# Side chains at the interface of a minibinder and a Methylobacterium regulator

The target was a metal-sensitive transcriptional regulator from Methylobacterium, or possibly one domain of it.

Target sequence: MIRRLGRIEGQVRGLRAMVEADRHCLDEIQQIRAMTAALREVGLLIIDQHVTEGLRLAARDQDREAVMADLLRVLRAAMAEAG

Starting binder sequence: SEEELEELEREVREVIREIKEEGENPSVLRHARKAERIIIKVRRGEISPDEAIDILLKIMHSLVKELRRGSKVMRRIVRRLMRVIDRFMTYLSR

The predicted pose of the binder on its target:
Amino acid sequence: MIRRLGRIEGQVRGLRAMVEADRHCLDEIQQIRAMTAALREVGLLIIDQHVTEGLRLAARDQDREAVMADLLRVLRAAMAEAG
Amino acid sequence: SEEELEELEREVREVIREIKEEGENPSVLRHARKAERIIIKVRRGEISPDEAIDILLKIMHSLVKELRRGSKVMRRIVRRLMRVIDRFMTYLSR
Repeated sequence: MIRRLGRIEGQVRGLRAMVEADRHCLDEIQQIRAMTAALREVGLLIIDQHVTEGLRLAARDQDREAVMADLLRVLRAAMAEAG
Repeated sequence: SEEELEELEREVREVIREIKEEGENPSVLRHARKAERIIIKVRRGEISPDEAIDILLKIMHSLVKELRRGSKVMRRIVRRLMRVIDRFMTYLSR
């Protein structure tokens, strides 16, 4: 995850350089599309890791109701129409 | 109520139809059919609500992974399936 965020930081710097150099707008839009996809993947990975741990905890019957409620909150965030 | 369960079953079948029409995604289709089977098993008393919720959460988790790689249209269908499953889990929690 941290490595993916580092790549996205570099992509933001690259976009800034394109704007400063007055690059063609299609190059800038393509860079934005790449960054958007990378951020979406990080968001889904965060959700994936949280749900994996929550299912492990729920299987052990430790505070199951609270764990399940939290998992549902997180999964409902993933169901939101965000692209 | 039995009417709610029948409606949920009907909605899952509609989603299965949409998955097939979009061009088969075997993984998404398998998860949709498993959700349908769980609704049927609950109606028949073959599994407990808690058991069903555990399985449905694993299905939801697998569907999150499908959101990472599907077409725009397939991702919308996956989200619709996730909403039906969420309503089913809410029904089971009552």

All structures and changes in binding described here were predicted, not measured.

## The binder's third and fourth helices

The first variant changed binder methionine 60 to isoleucine and arginine 75 to glutamate, and its predicted binding was worse than that of the starting baseline. Met60 had rested against the target's Leu75 and Met79, while Arg75 had sat near the like-charged target Arg40. The variant could not be placed reliably on the target, leaving the cause unresolved.

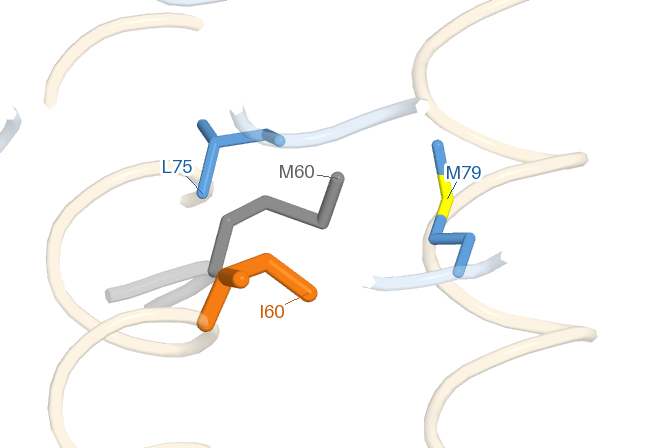
Methionine 60 to isoleucine, laid onto the earlier pose near Leu75 and Met79, with the old side chain gray, the new one orange and target residues blue. Here and below, any dashes link polar atoms that lie close in one sampled model; the description keeps to bonds found in a majority of the models.

With methionine 89 changed to phenylalanine, binding was expected to be comparable. Met89, in helix 4, had only grazed the target's Leu72, and the ring made fuller contact. However, binder Val64 lost the target's Ile47, possibly offsetting that gain, and the baseline stayed.

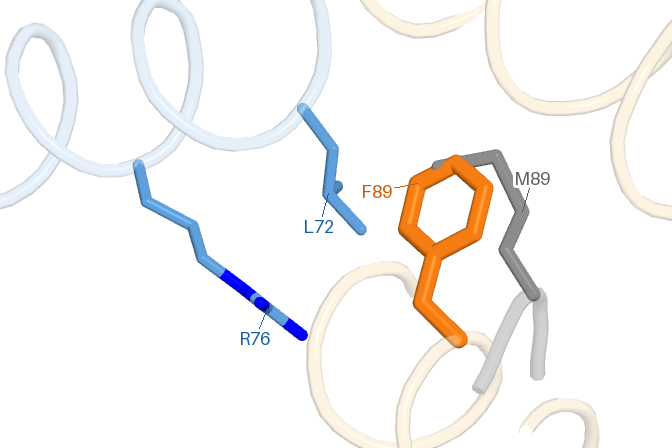
Methionine 89 to phenylalanine, with the target's Leu72 and Arg76.

Arginine 79 to methionine was predicted to lower affinity. Binder Arg79 had lain against Glu81, near the target's C-terminus, where a positive charge is plausibly welcome. No dependable pose emerged with methionine, so that explanation remained tentative.

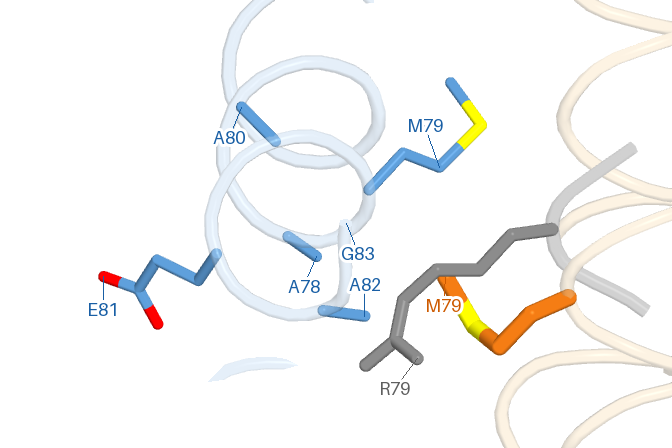
Arginine 79 to methionine, with target residues Ala78 through Gly83.

After serine 93 to methionine, modelled binding moved upward. Ser93, at the end of helix 4, had made no stable contact, whereas Met93 reached the target's Leu72. The longer, nonpolar side chain probably covered hydrophobic surface that serine could not. This variant became the baseline.

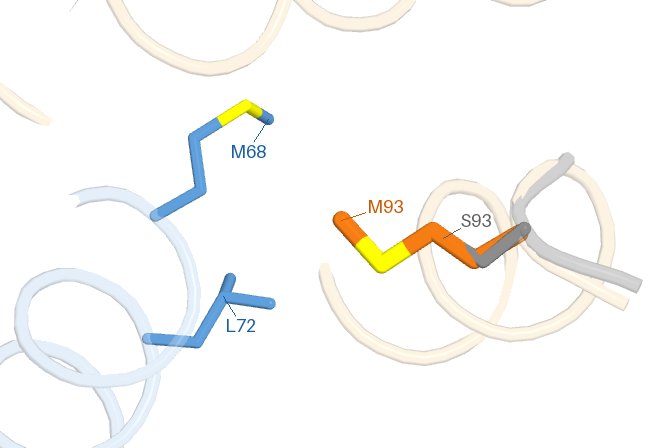
Serine 93 to methionine, with the target's Met68 and Leu72.

## Around the target's Arg64, Met68 and Arg76

Aspartate 54 to glutamate, together with arginine 68 to leucine, gave worse predicted binding than the baseline. In helix 3, Glu54 kept the salt bridge to the target's Arg64 and also touched its Met68. Leu68 lay against the target's Glu41, Leu44 and Leu45, removing a like-charge approach to its Arg4 but surrendering a salt bridge to its Asp48. Binder Met60 and Val64 also lost contacts, so the cost could not be assigned to one mutation.

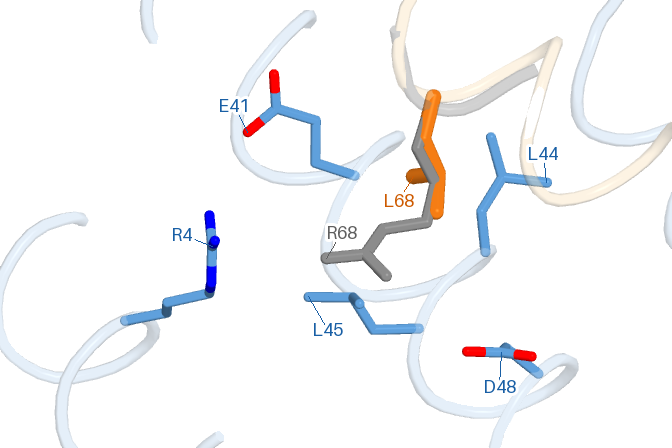
Arginine 68 to leucine, with the target's Arg4, Glu41, Leu44, Leu45 and Asp48.

Changing threonine 90 to tyrosine was expected to leave binding comparable. Thr90 had formed a hydrogen bond with the target's Arg76, and tyrosine found no lasting partner. That bond was apparently dispensable, or was offset by new contacts from binder Leu57 and Arg83. Threonine was retained.

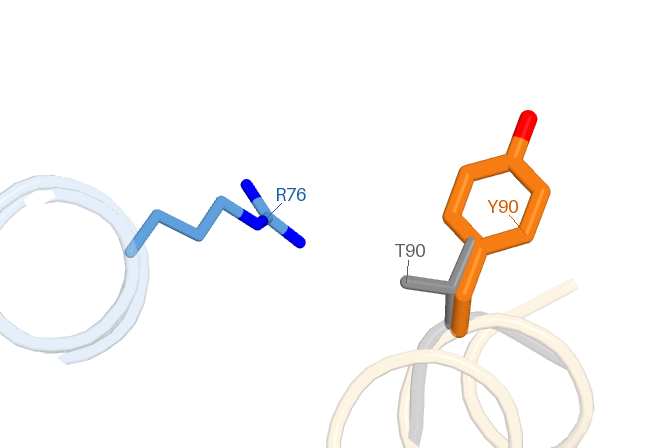
Threonine 90 to tyrosine, with the target's Arg76.

The variant combining isoleucine 53 to glutamate with aspartate 54 to isoleucine was predicted to enhance affinity. Ile53 had only brushed the target's Met68, while Asp54 had paired with its Arg64. Now Glu53 supplied the salt bridge, and Ile54 settled against the target's Leu55 and Met68. The pose shifted, bringing binder Asp50 onto Arg64 and taking binder His61 away from the target's Thr52. Exchanging the charged and nonpolar positions seemed to match each to a suitable partner, and both mutations entered the baseline.

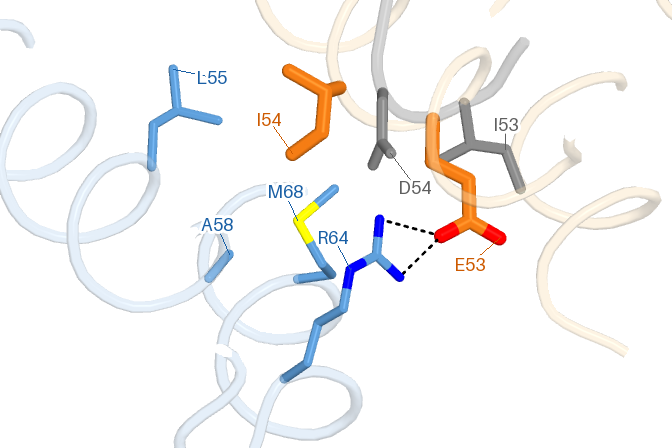
Isoleucine 53 to glutamate and aspartate 54 to isoleucine, with the target's Leu55, Ala58, Arg64 and Met68.

With lysine 58 to phenylalanine and methionine 93 to threonine, modelled binding fell sharply. In the baseline, Lys58 had leaned on the target's Leu55, and Met93 on its Met68 and Ala69. The variant had no trustworthy pose. Shortening residue 93 may have undone its earlier benefit, but the ring at 58 could also have been responsible.

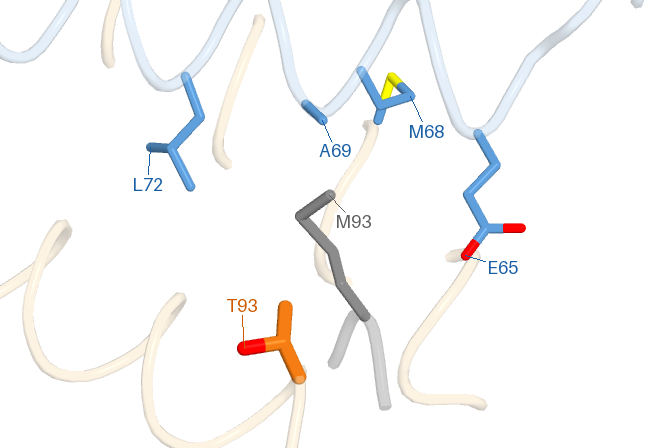
Methionine 93 to threonine, with the target's Glu65, Met68, Ala69 and Leu72.

Aspartate 50 to glutamate plus aspartate 86 to glutamate was computed to be equivalent to the baseline. Glu50 kept its backbone hydrogen bond to the target's Arg64 but lost the salt bridge. Glu86 preserved the salt bridge to the target's Arg76 and also reached its Leu72. The longer acids brought no net advantage and were not kept.

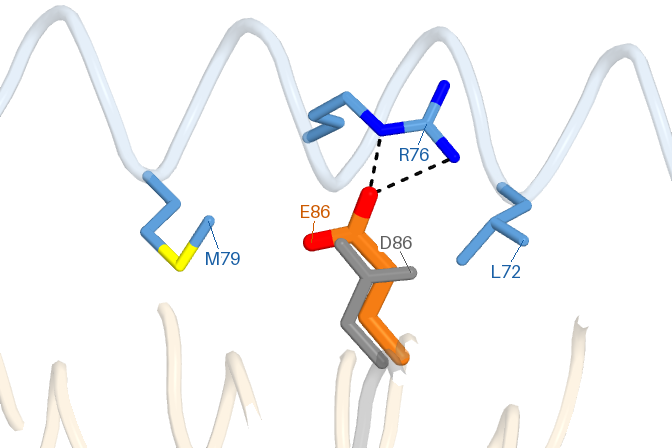
Aspartate 86 to glutamate, with the target's Leu72, Arg76 and Met79.

When aspartate 50 to glutamate was paired with aspartate 86 to histidine, binding was expected to be far poorer. Glu50 behaved as before, which pointed to histidine as the cause. His86 touched the target's Leu72 and Arg76 without a salt bridge, and binder Ile54 lost the target's Met68. A bulky ring with no negative charge may have fitted badly beside the arginine.

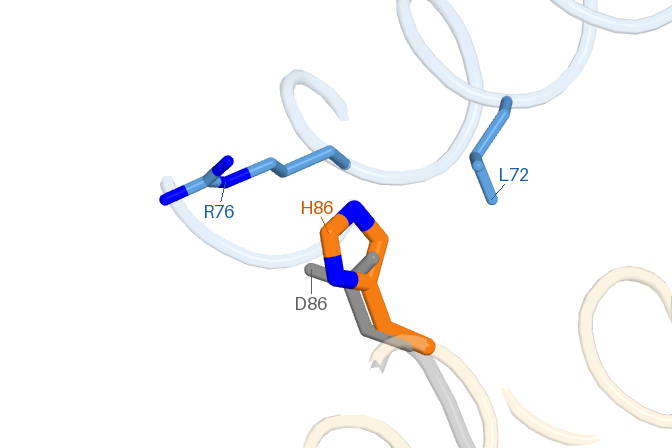
Aspartate 86 to histidine, with the target's Leu72 and Arg76.

## The target's leucines and C-terminal stretch

Leucine 57 to isoleucine was predicted to enhance affinity. Leu57, in helix 3, had sat among the target's Met68, Leu71 and Leu75. Isoleucine kept these and added the target's Leu55, although binder His61 slipped off Leu75. As the two side chains are isomers, the gain probably came from shape, with the earlier branch fitting this hydrophobic patch better. Ile57 joined the baseline.

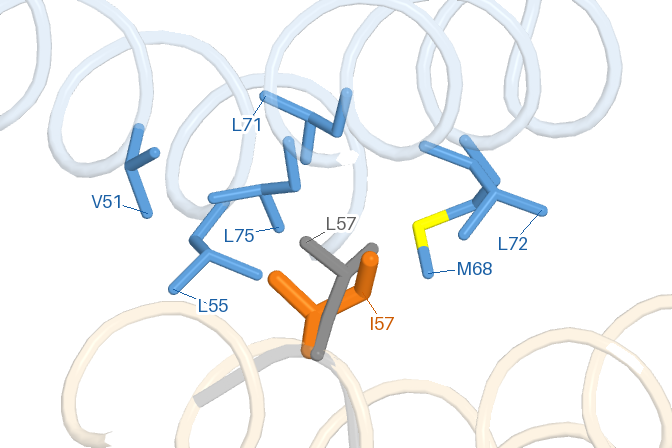
Leucine 57 to isoleucine, with the target's Val51, Leu55, Met68, Leu71, Leu72 and Leu75.

After leucine 67 to valine and methionine 82 to phenylalanine, modelled binding rose. The smaller Val67 kept the target's Met79 but released its Ala82. Binder Met82 had touched only Met79, whereas the ring spread across the target's Leu75, Arg76 and Met79. Broader nonpolar coverage was a plausible cause, though neither mutation was tested alone. Both were carried forward.

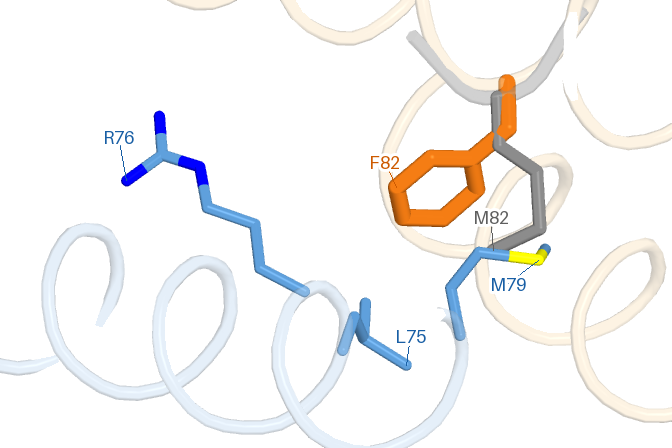
Methionine 82 to phenylalanine, with the target's Leu75, Arg76 and Met79.

Valine 67 to threonine with phenylalanine 82 to leucine bound worse than this baseline in the prediction. The more polar Thr67 traded the target's Met79 for its Ala82. Leu82 held Met79 but no longer reached the target's Leu75 or Arg76. Either mutation could have weakened the hydrophobic seal around this part of the target.

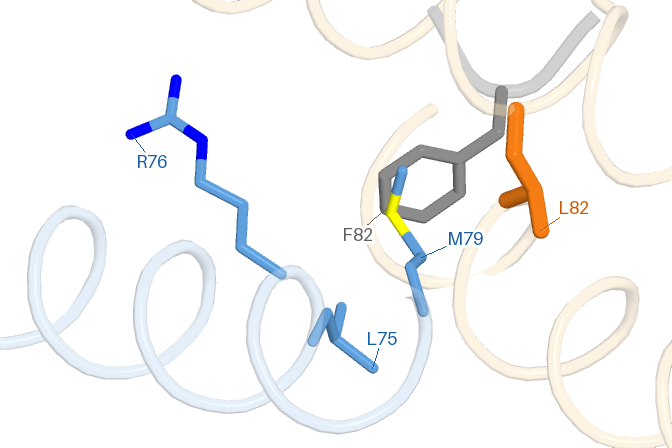
Phenylalanine 82 to leucine, with the target's Leu75, Arg76 and Met79.

With valine 67 changed to isoleucine, binding was expected to be comparable. Ile67 kept the target's Met79 and added its Ala82, while binder Arg68 lost that same alanine. One contact seemingly replaced another, and valine stayed.

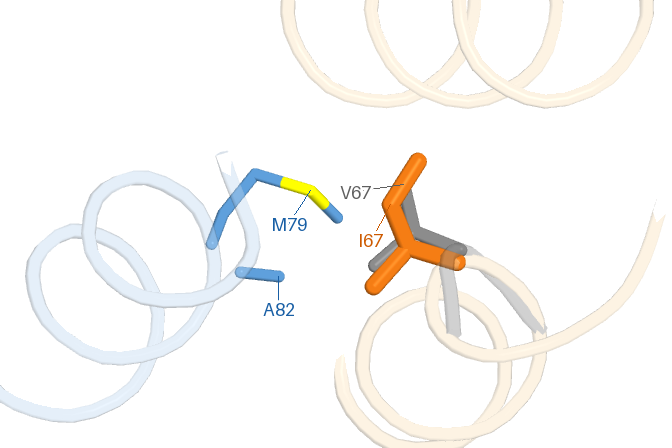
Valine 67 to isoleucine, with the target's Met79 and Ala82.

The variant with arginine 68 to glutamine and arginine 79 to valine was predicted to preserve affinity. Gln68 still lay against the target's Leu44 and Ala82, without the like-charge approach to its Arg40. Val79 gave up the arginine's hydrogen bonds to the backbone of the target's Met79 and Ala82, and hardly reached the surface. Relieved repulsion may have balanced the lost bonds, or binder Arg79 may have mattered less in this pose. Neither mutation was kept.

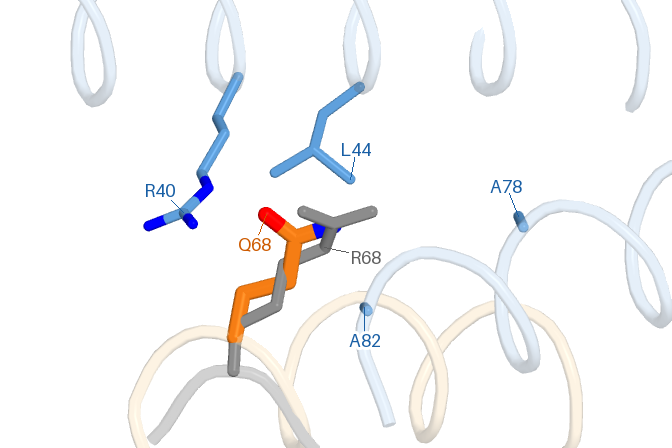
Arginine 68 to glutamine, with the target's Arg40, Leu44, Ala78 and Ala82.

After aspartate 86 to serine, modelled binding moved neither up nor down, and the baseline stood. Hydrogen bonds from Ser86 replaced the salt bridge to the target's Arg76, and binder Thr90 regained its bond to that arginine. Negative charge was apparently not essential here, so its absence alone was unlikely to explain the histidine result.

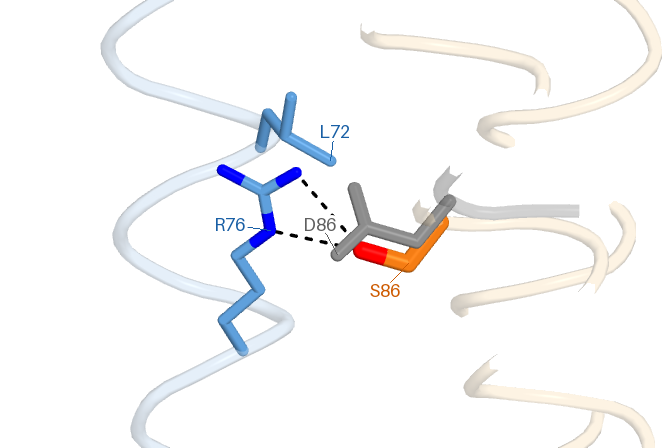
Aspartate 86 to serine, with the target's Leu72 and Arg76.

## The whole interface

The best design carried Glu53, Ile54, Ile57, Val67, Phe82 and Met93. It was predicted to bind far better than the starting design, with a confidently modelled interface.

Final binder sequence: SEEELEELEREVREVIREIKEEGENPSVLRHARKAERIIIKVRRGEISPDEAEIILIKIMHSLVKEVRRGSKVMRRIVRRLFRVIDRFMTYLMR

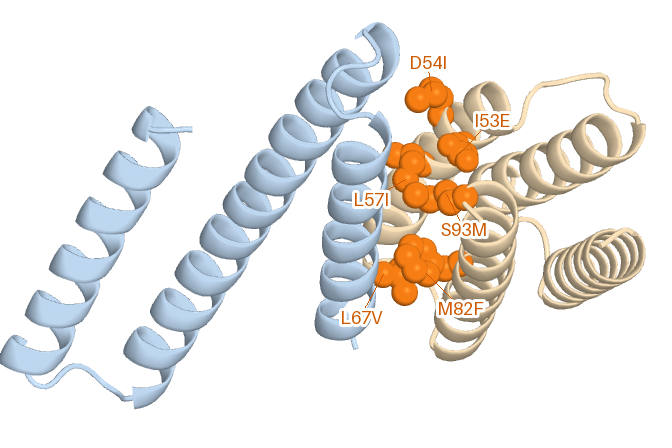
The final complex, with the target pale blue, the binder pale orange and side chains that differ from the start as orange spheres.

The predictions favored close nonpolar coverage of the target's Leu55, Met68, Leu71, Leu72, Leu75 and Met79. On binder helix 3, that meant isoleucine at 54 and 57, and valine or isoleucine at 67. On helix 4, it meant an aromatic ring at 82 and a long hydrophobic side chain at 93. The mutations at 57 and 93 had the clearest support, since each helped alone.

Around this core, the favored design set binder Asp50 and Glu53 against the target's Arg64, and binder His61 and Lys65 against its Asp48, although the latter two were never varied. Facing the target's Arg76, binder position 86 accepted an acid or a small hydrogen-bonding side chain.

The predictions argued against histidine at binder position 86 and, in the starting design, methionine at 79. They also disfavored the pairs Ile60 with Glu75, Glu54 with Leu68, Phe58 with Thr93, and Thr67 with Leu82, without separating their members. Extra bulk at 89 or 90 brought no predicted gain.